# Fitting a helical minibinder to a zig-8-like protein

A surface that mixes exposed hydrocarbon with polar groups poses a double problem: a binder must cover the greasy parts while compensating any polar atoms it cuts off from water. The Zwei Ig domain protein zig-8-like, from Neoptera, offers such a surface, with isoleucines and methionines on strands bordered by more polar loops.

The target sequence, possibly one domain of the protein: MQESKEFPTSRAYTTLTDEPKFAEPIPNVTVALGRDAALPCVVENLGEYKVAWIHIDRQMILTIHRHVITKVQRFSVSHDSQKTWLLHVSGVQQEDRGYYMCQVNTNPMINQVGYLQVV

The starting binder, 69 residues long: MPKFFKRFRNGTGGFEEETFIMMFFRFKRQFKEFMKKNDDENDEDRKEIKDFMKEMARKYFERFKKLFA

Folding the sequences together gives this model.
Amino acid sequence: MQESKEFPTSRAYTTLTDEPKFAEPIPNVTVALGRDAALPCVVENLGEYKVAWIHIDRQMILTIHRHVITKVQRFSVSHDSQKTWLLHVSGVQQEDRGYYMCQVNTNPMINQVGYLQVV
Amino acid sequence: MPKFFKRFRNGTGGFEEETFIMMFFRFKRQFKEFMKKNDDENDEDRKEIKDFMKEMARKYFERFKKLFA
């Protein structure tokens, strides 16, 4: 009796709906210089995983989960029931423009990118 | 769309090689600064932040190593 191909890592079935995934893309946000902006990252089934915000153009981590890592005080983060993770940028400056990545620490990590335009 | 951002938008973690290299060094520096300054987080939060940063650094370092293989 050959039980050859029975098991992909079989627990995947009982936890399929538990794996994080992004519910929608990050919209492009346009904001006037000096005003406030927010970038939403909507994650389903986050569970115990963590969300990080990264400013790609400046190559720096802004936040890890609820914690602000960057020294730039204009950045903060909030969430609604671990689903909608908002990166807040107050008093937006020109150097804040560009691409932002929302990353979840799954294995492999998943991420998506949004753009902040400053006018 | 720039070619760089097409790879990001597939959502599977596609960074250009130069971006991964630059982020690796930046994250490593940020991690050292964070660890040096910070005793004002509670121990569980600090552990989770440390673990996340180490996981990120390791993942980006593995991509960095592939560039020299």

The structures and binding effects described here may be plausible, but all are predictions rather than measurements. Each round modifies the baseline, meaning the best design so far. Residues belong to the binder unless identified as the target's.

## Round 1: F52W and M56V

In helix 3, F52 rests against target K50, A52, I64 and N105, while M56 touches target I61 and M109. Enlarging the first and shrinking the second is predicted to be neutral, so the baseline stands. The binder shifts, with W52 keeping the same partners and V56 retaining only target M109. Either replacement could mask the other's effect.

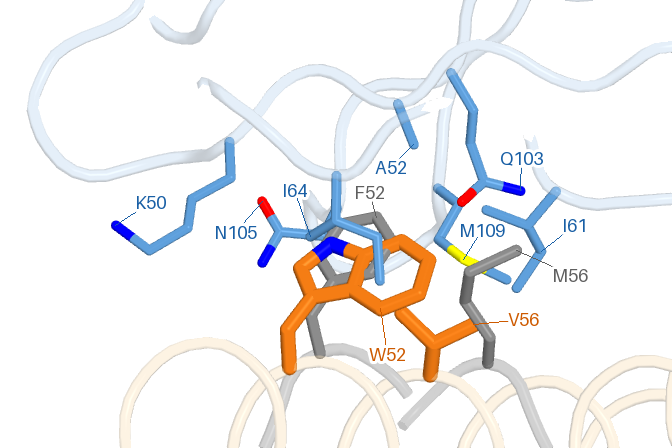
F52W and M56V near target K50, I61, I64 and M109, with old side chains gray, new ones orange and target residues blue. Throughout, dashed lines are the polar contacts of just the one model drawn; the discussion ignores those that don't recur across predictions.

## Round 2: F8L and E55D

F8 in helix 1 leans on target I56, and E55 in helix 3 grazes target N105 and M109. Computed binding hardly moves, and neither replacement is kept. L8 has no lasting contact, but F5 now reaches target I56 and may compensate.

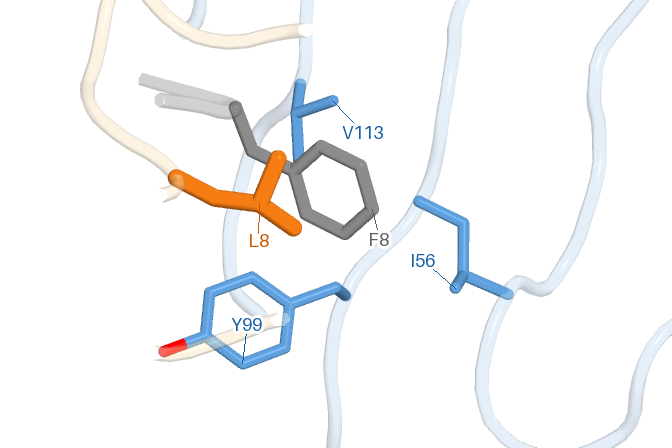
F8L near target I56, Y99 and V113, with the old binder overlaid on the new pose.

## Round 3: Y60F

Y60 in helix 3 hydrogen-bonds to target Q103. Removing its hydroxyl is predicted to weaken binding, and tyrosine stays. F60 finds no steady partner, suggesting that the polar tip is what engages the target.

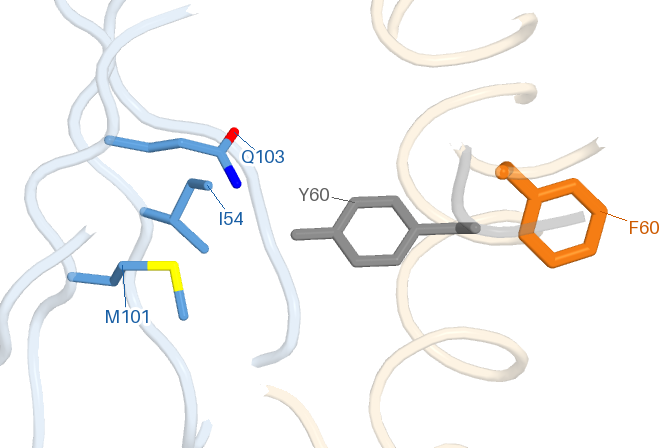
Y60F beside target I54, M101 and Q103.

## Round 4: F5D

In the baseline, F5 of helix 1 has no persistent target contact. Aspartate is predicted to be neutral and is not adopted. D5 is equally unengaged, which probably explains the indifference, although P2 picks up target Y99.

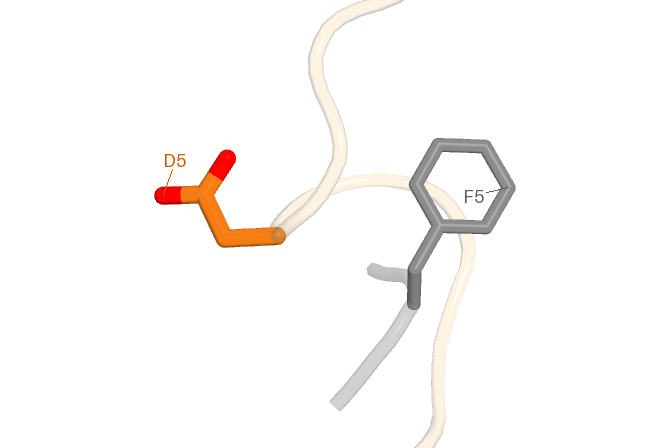
F5D with the old binder overlaid on the new pose and no target residue near enough to draw.

## Round 5: F5Y and I49E

The unengaged F5 gains a hydroxyl, while I49, which lies against target H67 and I69 from helix 3, becomes acidic. The pair is predicted to destabilize the complex severely and is discarded. The binder can no longer be placed reliably, so its contacts are unknown. Burying a charge against hydrocarbon at position 49 is the likelier cause, though neither replacement is tested alone.

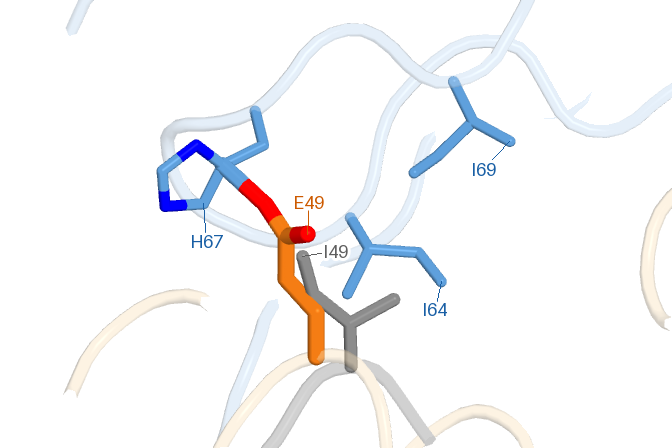
I49E with target I64, H67 and I69.

## Round 6: F52Y

This replacement adds a hydroxyl to the ring lying among target K50, A52, I64 and N105. Computed binding goes up, and F52Y enters the baseline. Y52 preserves those contacts and adds a hydrogen bond to target Q103. The benefit probably comes from satisfying a polar neighbor without sacrificing aromatic packing.

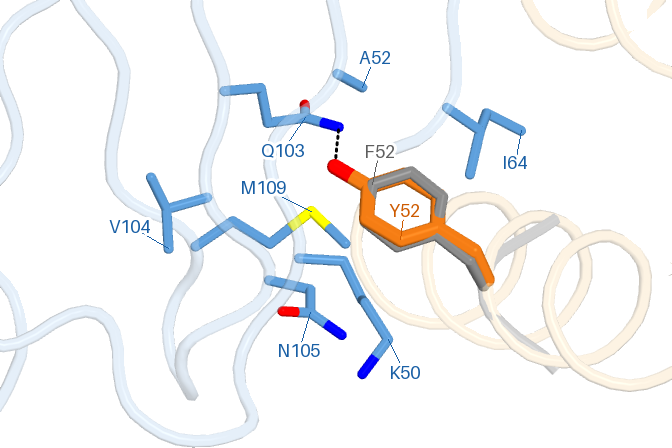
F52Y among target K50, A52, I64, Q103 and N105.

## Round 7: D45A and E55D

D45 in helix 3 forms a salt bridge with target R66 and touches target H67, while E55 now hydrogen-bonds to target N105. Shortening both leaves predicted stability about the same, and the baseline holds. A45 keeps only target H67, and D55 keeps the hydrogen bond. Elsewhere, F5 gains target I56 and M56 loses target I61. The salt bridge appears dispensable in this combination.

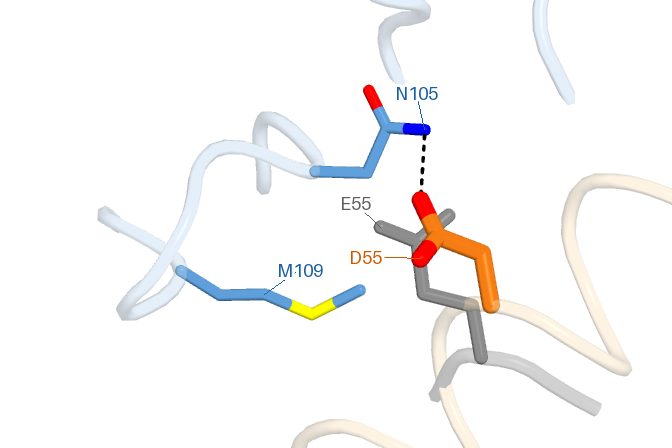
E55D beside target N105 and M109.

## Round 8: K59E

K59 in helix 3 faces a target loop, hydrogen-bonding to the backbone of its N105 and T106 and touching its N107 and M109. Reversing the charge is predicted to stabilize the complex, and the replacement is kept.

E59 sits against target P108 and M109 and hydrogen-bonds to the latter's backbone. Y52 also gains a bond to the backbone of target Q103, amid other packing changes. Lysine donates hydrogen bonds whereas a carboxylate accepts them, so an acceptor may seat the helix better against this loop.

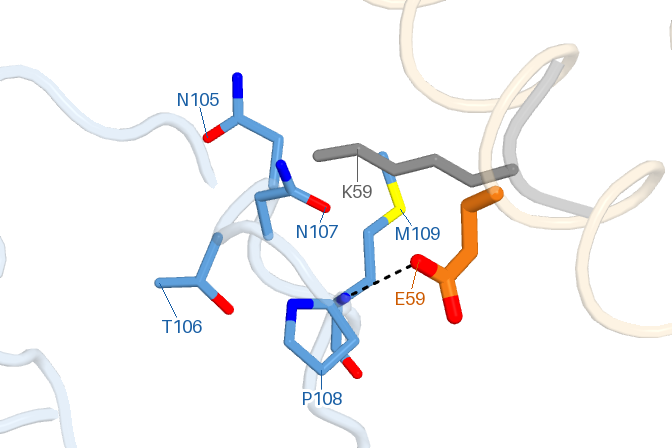
K59E along the target loop from N105 to M109.

## Round 9: Q30D

Q30 in helix 2 contacts target M60 and I61 and hydrogen-bonds to the latter's backbone. Aspartate is predicted to be deleterious, so glutamine remains. D30 loses these contacts, probably because it is shorter and lacks the amide's hydrogen-bond donor.

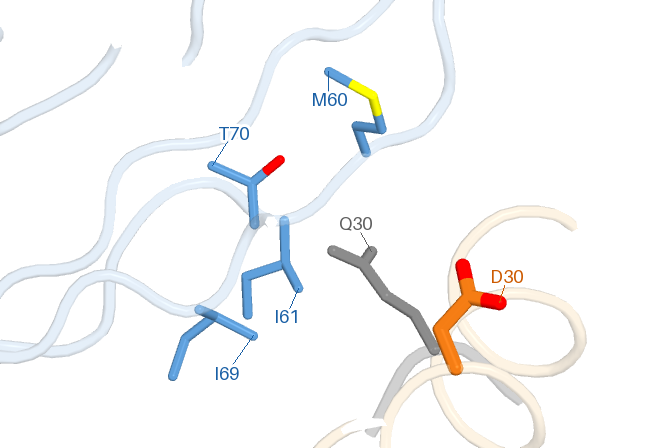
Q30D near target M60, I61, I69 and T70.

## Round 10: E55M and E59I

Hydrophobic side chains replace the glutamates that bond to target N105 and the backbone of target M109. Computed binding goes down sharply, and both replacements are dropped. M55 touches target N105 and T106, and I59 touches target M109, but both hydrogen bonds vanish. Packing alone seems a poor substitute, although the loss cannot be divided between the positions.

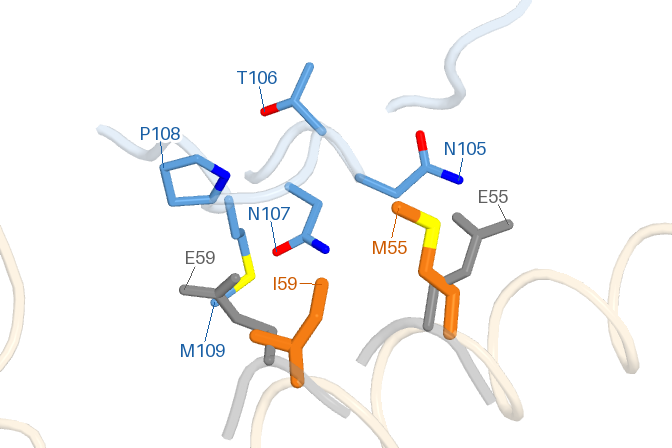
E55M and E59I facing target N105, T106, P108 and M109.

## Round 11: E33A and E59L

E33 in helix 2 makes a salt bridge with target K71, while E59 engages target P108 and M109. Together, the replacements are predicted to weaken binding, leaving the baseline unchanged. A33 only brushes the target lysine. L59 touches target N107 and M109 without hydrogen bonding, and Y52 loses its bond to the target backbone. Any of these polar losses could contribute.

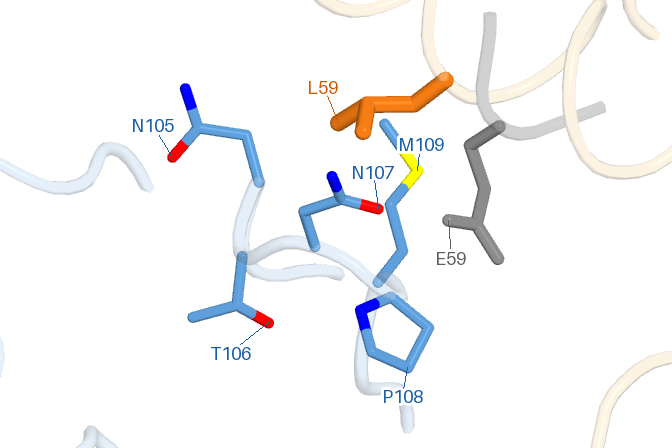
E59L beside target N107, P108 and M109.

## Round 12: Y52M

Y52 now contacts target K50, A52, I64, N105 and M109 and bonds to both the side chain and backbone of target Q103. Methionine is predicted to destabilize the complex and is rejected. M52 retains only target K50, I64 and N105, and E59 also loses its backbone bond. The tyrosine may therefore help position other residues along its helix.

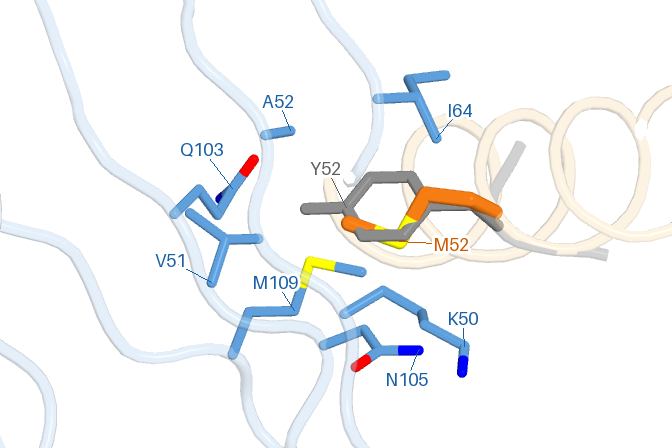
Y52M among target K50, A52, I64, Q103 and N105.

## Round 13: F31M and E55D

F31 in helix 2 lacks a steady target partner, while E55 touches and hydrogen-bonds to target N105. This pair is predicted to be beneficial, and both replacements join the baseline.

M31 reaches target I69, D55 preserves the glutamate's interactions, and R58 gains a bond to the backbone of target T106, although Y60 loses its bond to target Q103. Flexible methionine may fit the hydrophobic patch better. E55D's earlier appearances in neutral pairs are consistent with that reading but do not prove it.

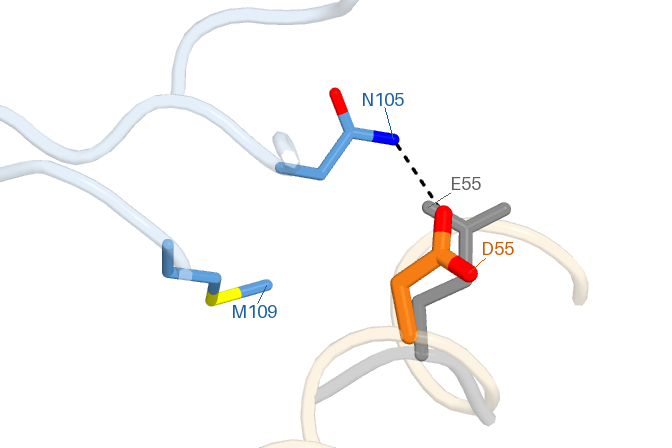
E55D next to target N105 and M109.

## Round 14: R58H

From helix 3, R58 hydrogen-bonds to target N107 and the backbone of target T106. With histidine, computed binding stays roughly level, so arginine is retained. H58 merely skims target N107, but Y60 regains its bond and F20 meets target M101, possibly offsetting the loss.

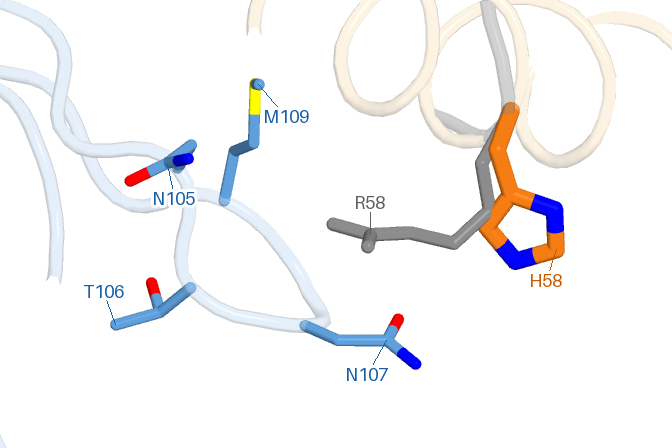
R58H near target T106 and N107.

## Round 15: M22T

M22 in helix 2 touches target Q59 in the starting design but has no steady partner in this baseline. Threonine is predicted to be neutral and is not carried forward. T22 makes only glancing contact with target Q59, and F8 leaves target I56, suggesting that both positions are peripheral.

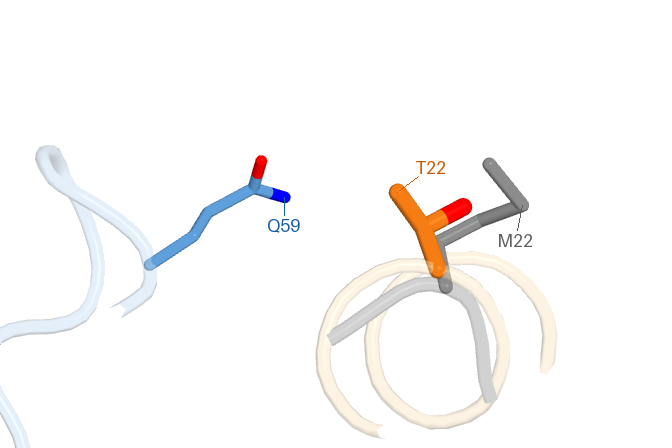
M22T beside target Q59.

## Round 16: R9D and E59D

R9, in a binder loop, rests on target Y99, while E59 touches target P108 and bonds to the backbone of target M109. The two aspartates are predicted to strengthen binding, and both are kept.

D9 has no lasting contact. D59 gives up target P108 but keeps its packing and backbone bond with target M109. Meanwhile, F20 meets target M101, and Y60 both touches and bonds to target Q103. The shorter acid may let the helix settle better, but similar gains accompany the neutral R58H, so the contacts do not fully explain the result.

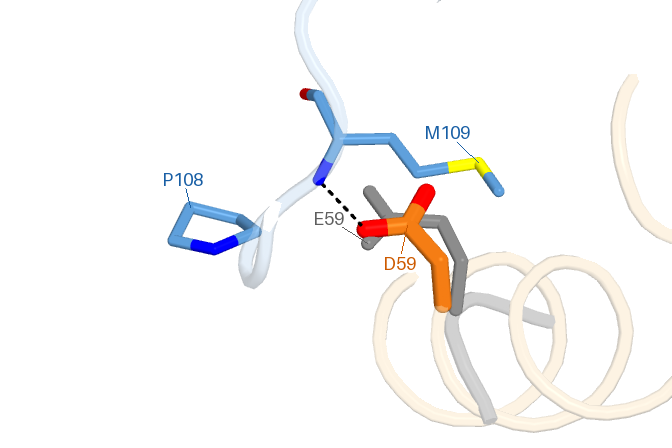
E59D beside target P108 and M109.

## The design with R9D, F31M, F52Y, E55D and K59D

Round 16 gives the best design overall, with a confidently modelled interface and computed binding far above that of the start.

Its sequence: MPKFFKRFDNGTGGFEEETFIMMFFRFKRQMKEFMKKNDDENDEDRKEIKDYMKDMARDYFERFKKLFA

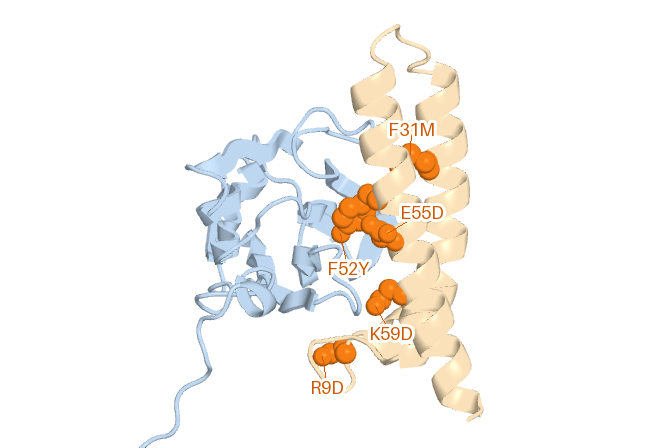
The whole final complex, with the target pale blue, the binder pale orange and side chains that differ from the start as orange spheres.

## What this target wants from a binder

The predictions favor hydrophobic packing bordered by well-placed hydrogen bonds, supplied mainly by helices 2 and 3. F27, M31, F34, I49 and M53 cover the patch formed by target I54, I61 and I69, although several of these binder positions go untested.

Single replacements support tyrosine at 52 and 60, both reaching target Q103, and glutamine at 30 for the backbone of target I61. Position 59 does best with an acid that bonds to the backbone of target M109, and either acid at 55 can engage target N105. Positions 5, 8, 22, 45 and 58 appear more tolerant.

The predictions disfavor removing the hydroxyl at 60, exchanging the ring at 52 for methionine, or putting aspartate at 30. Paired replacements also argue, less directly, against a negative charge at 49 and hydrophobic side chains at 55 and 59.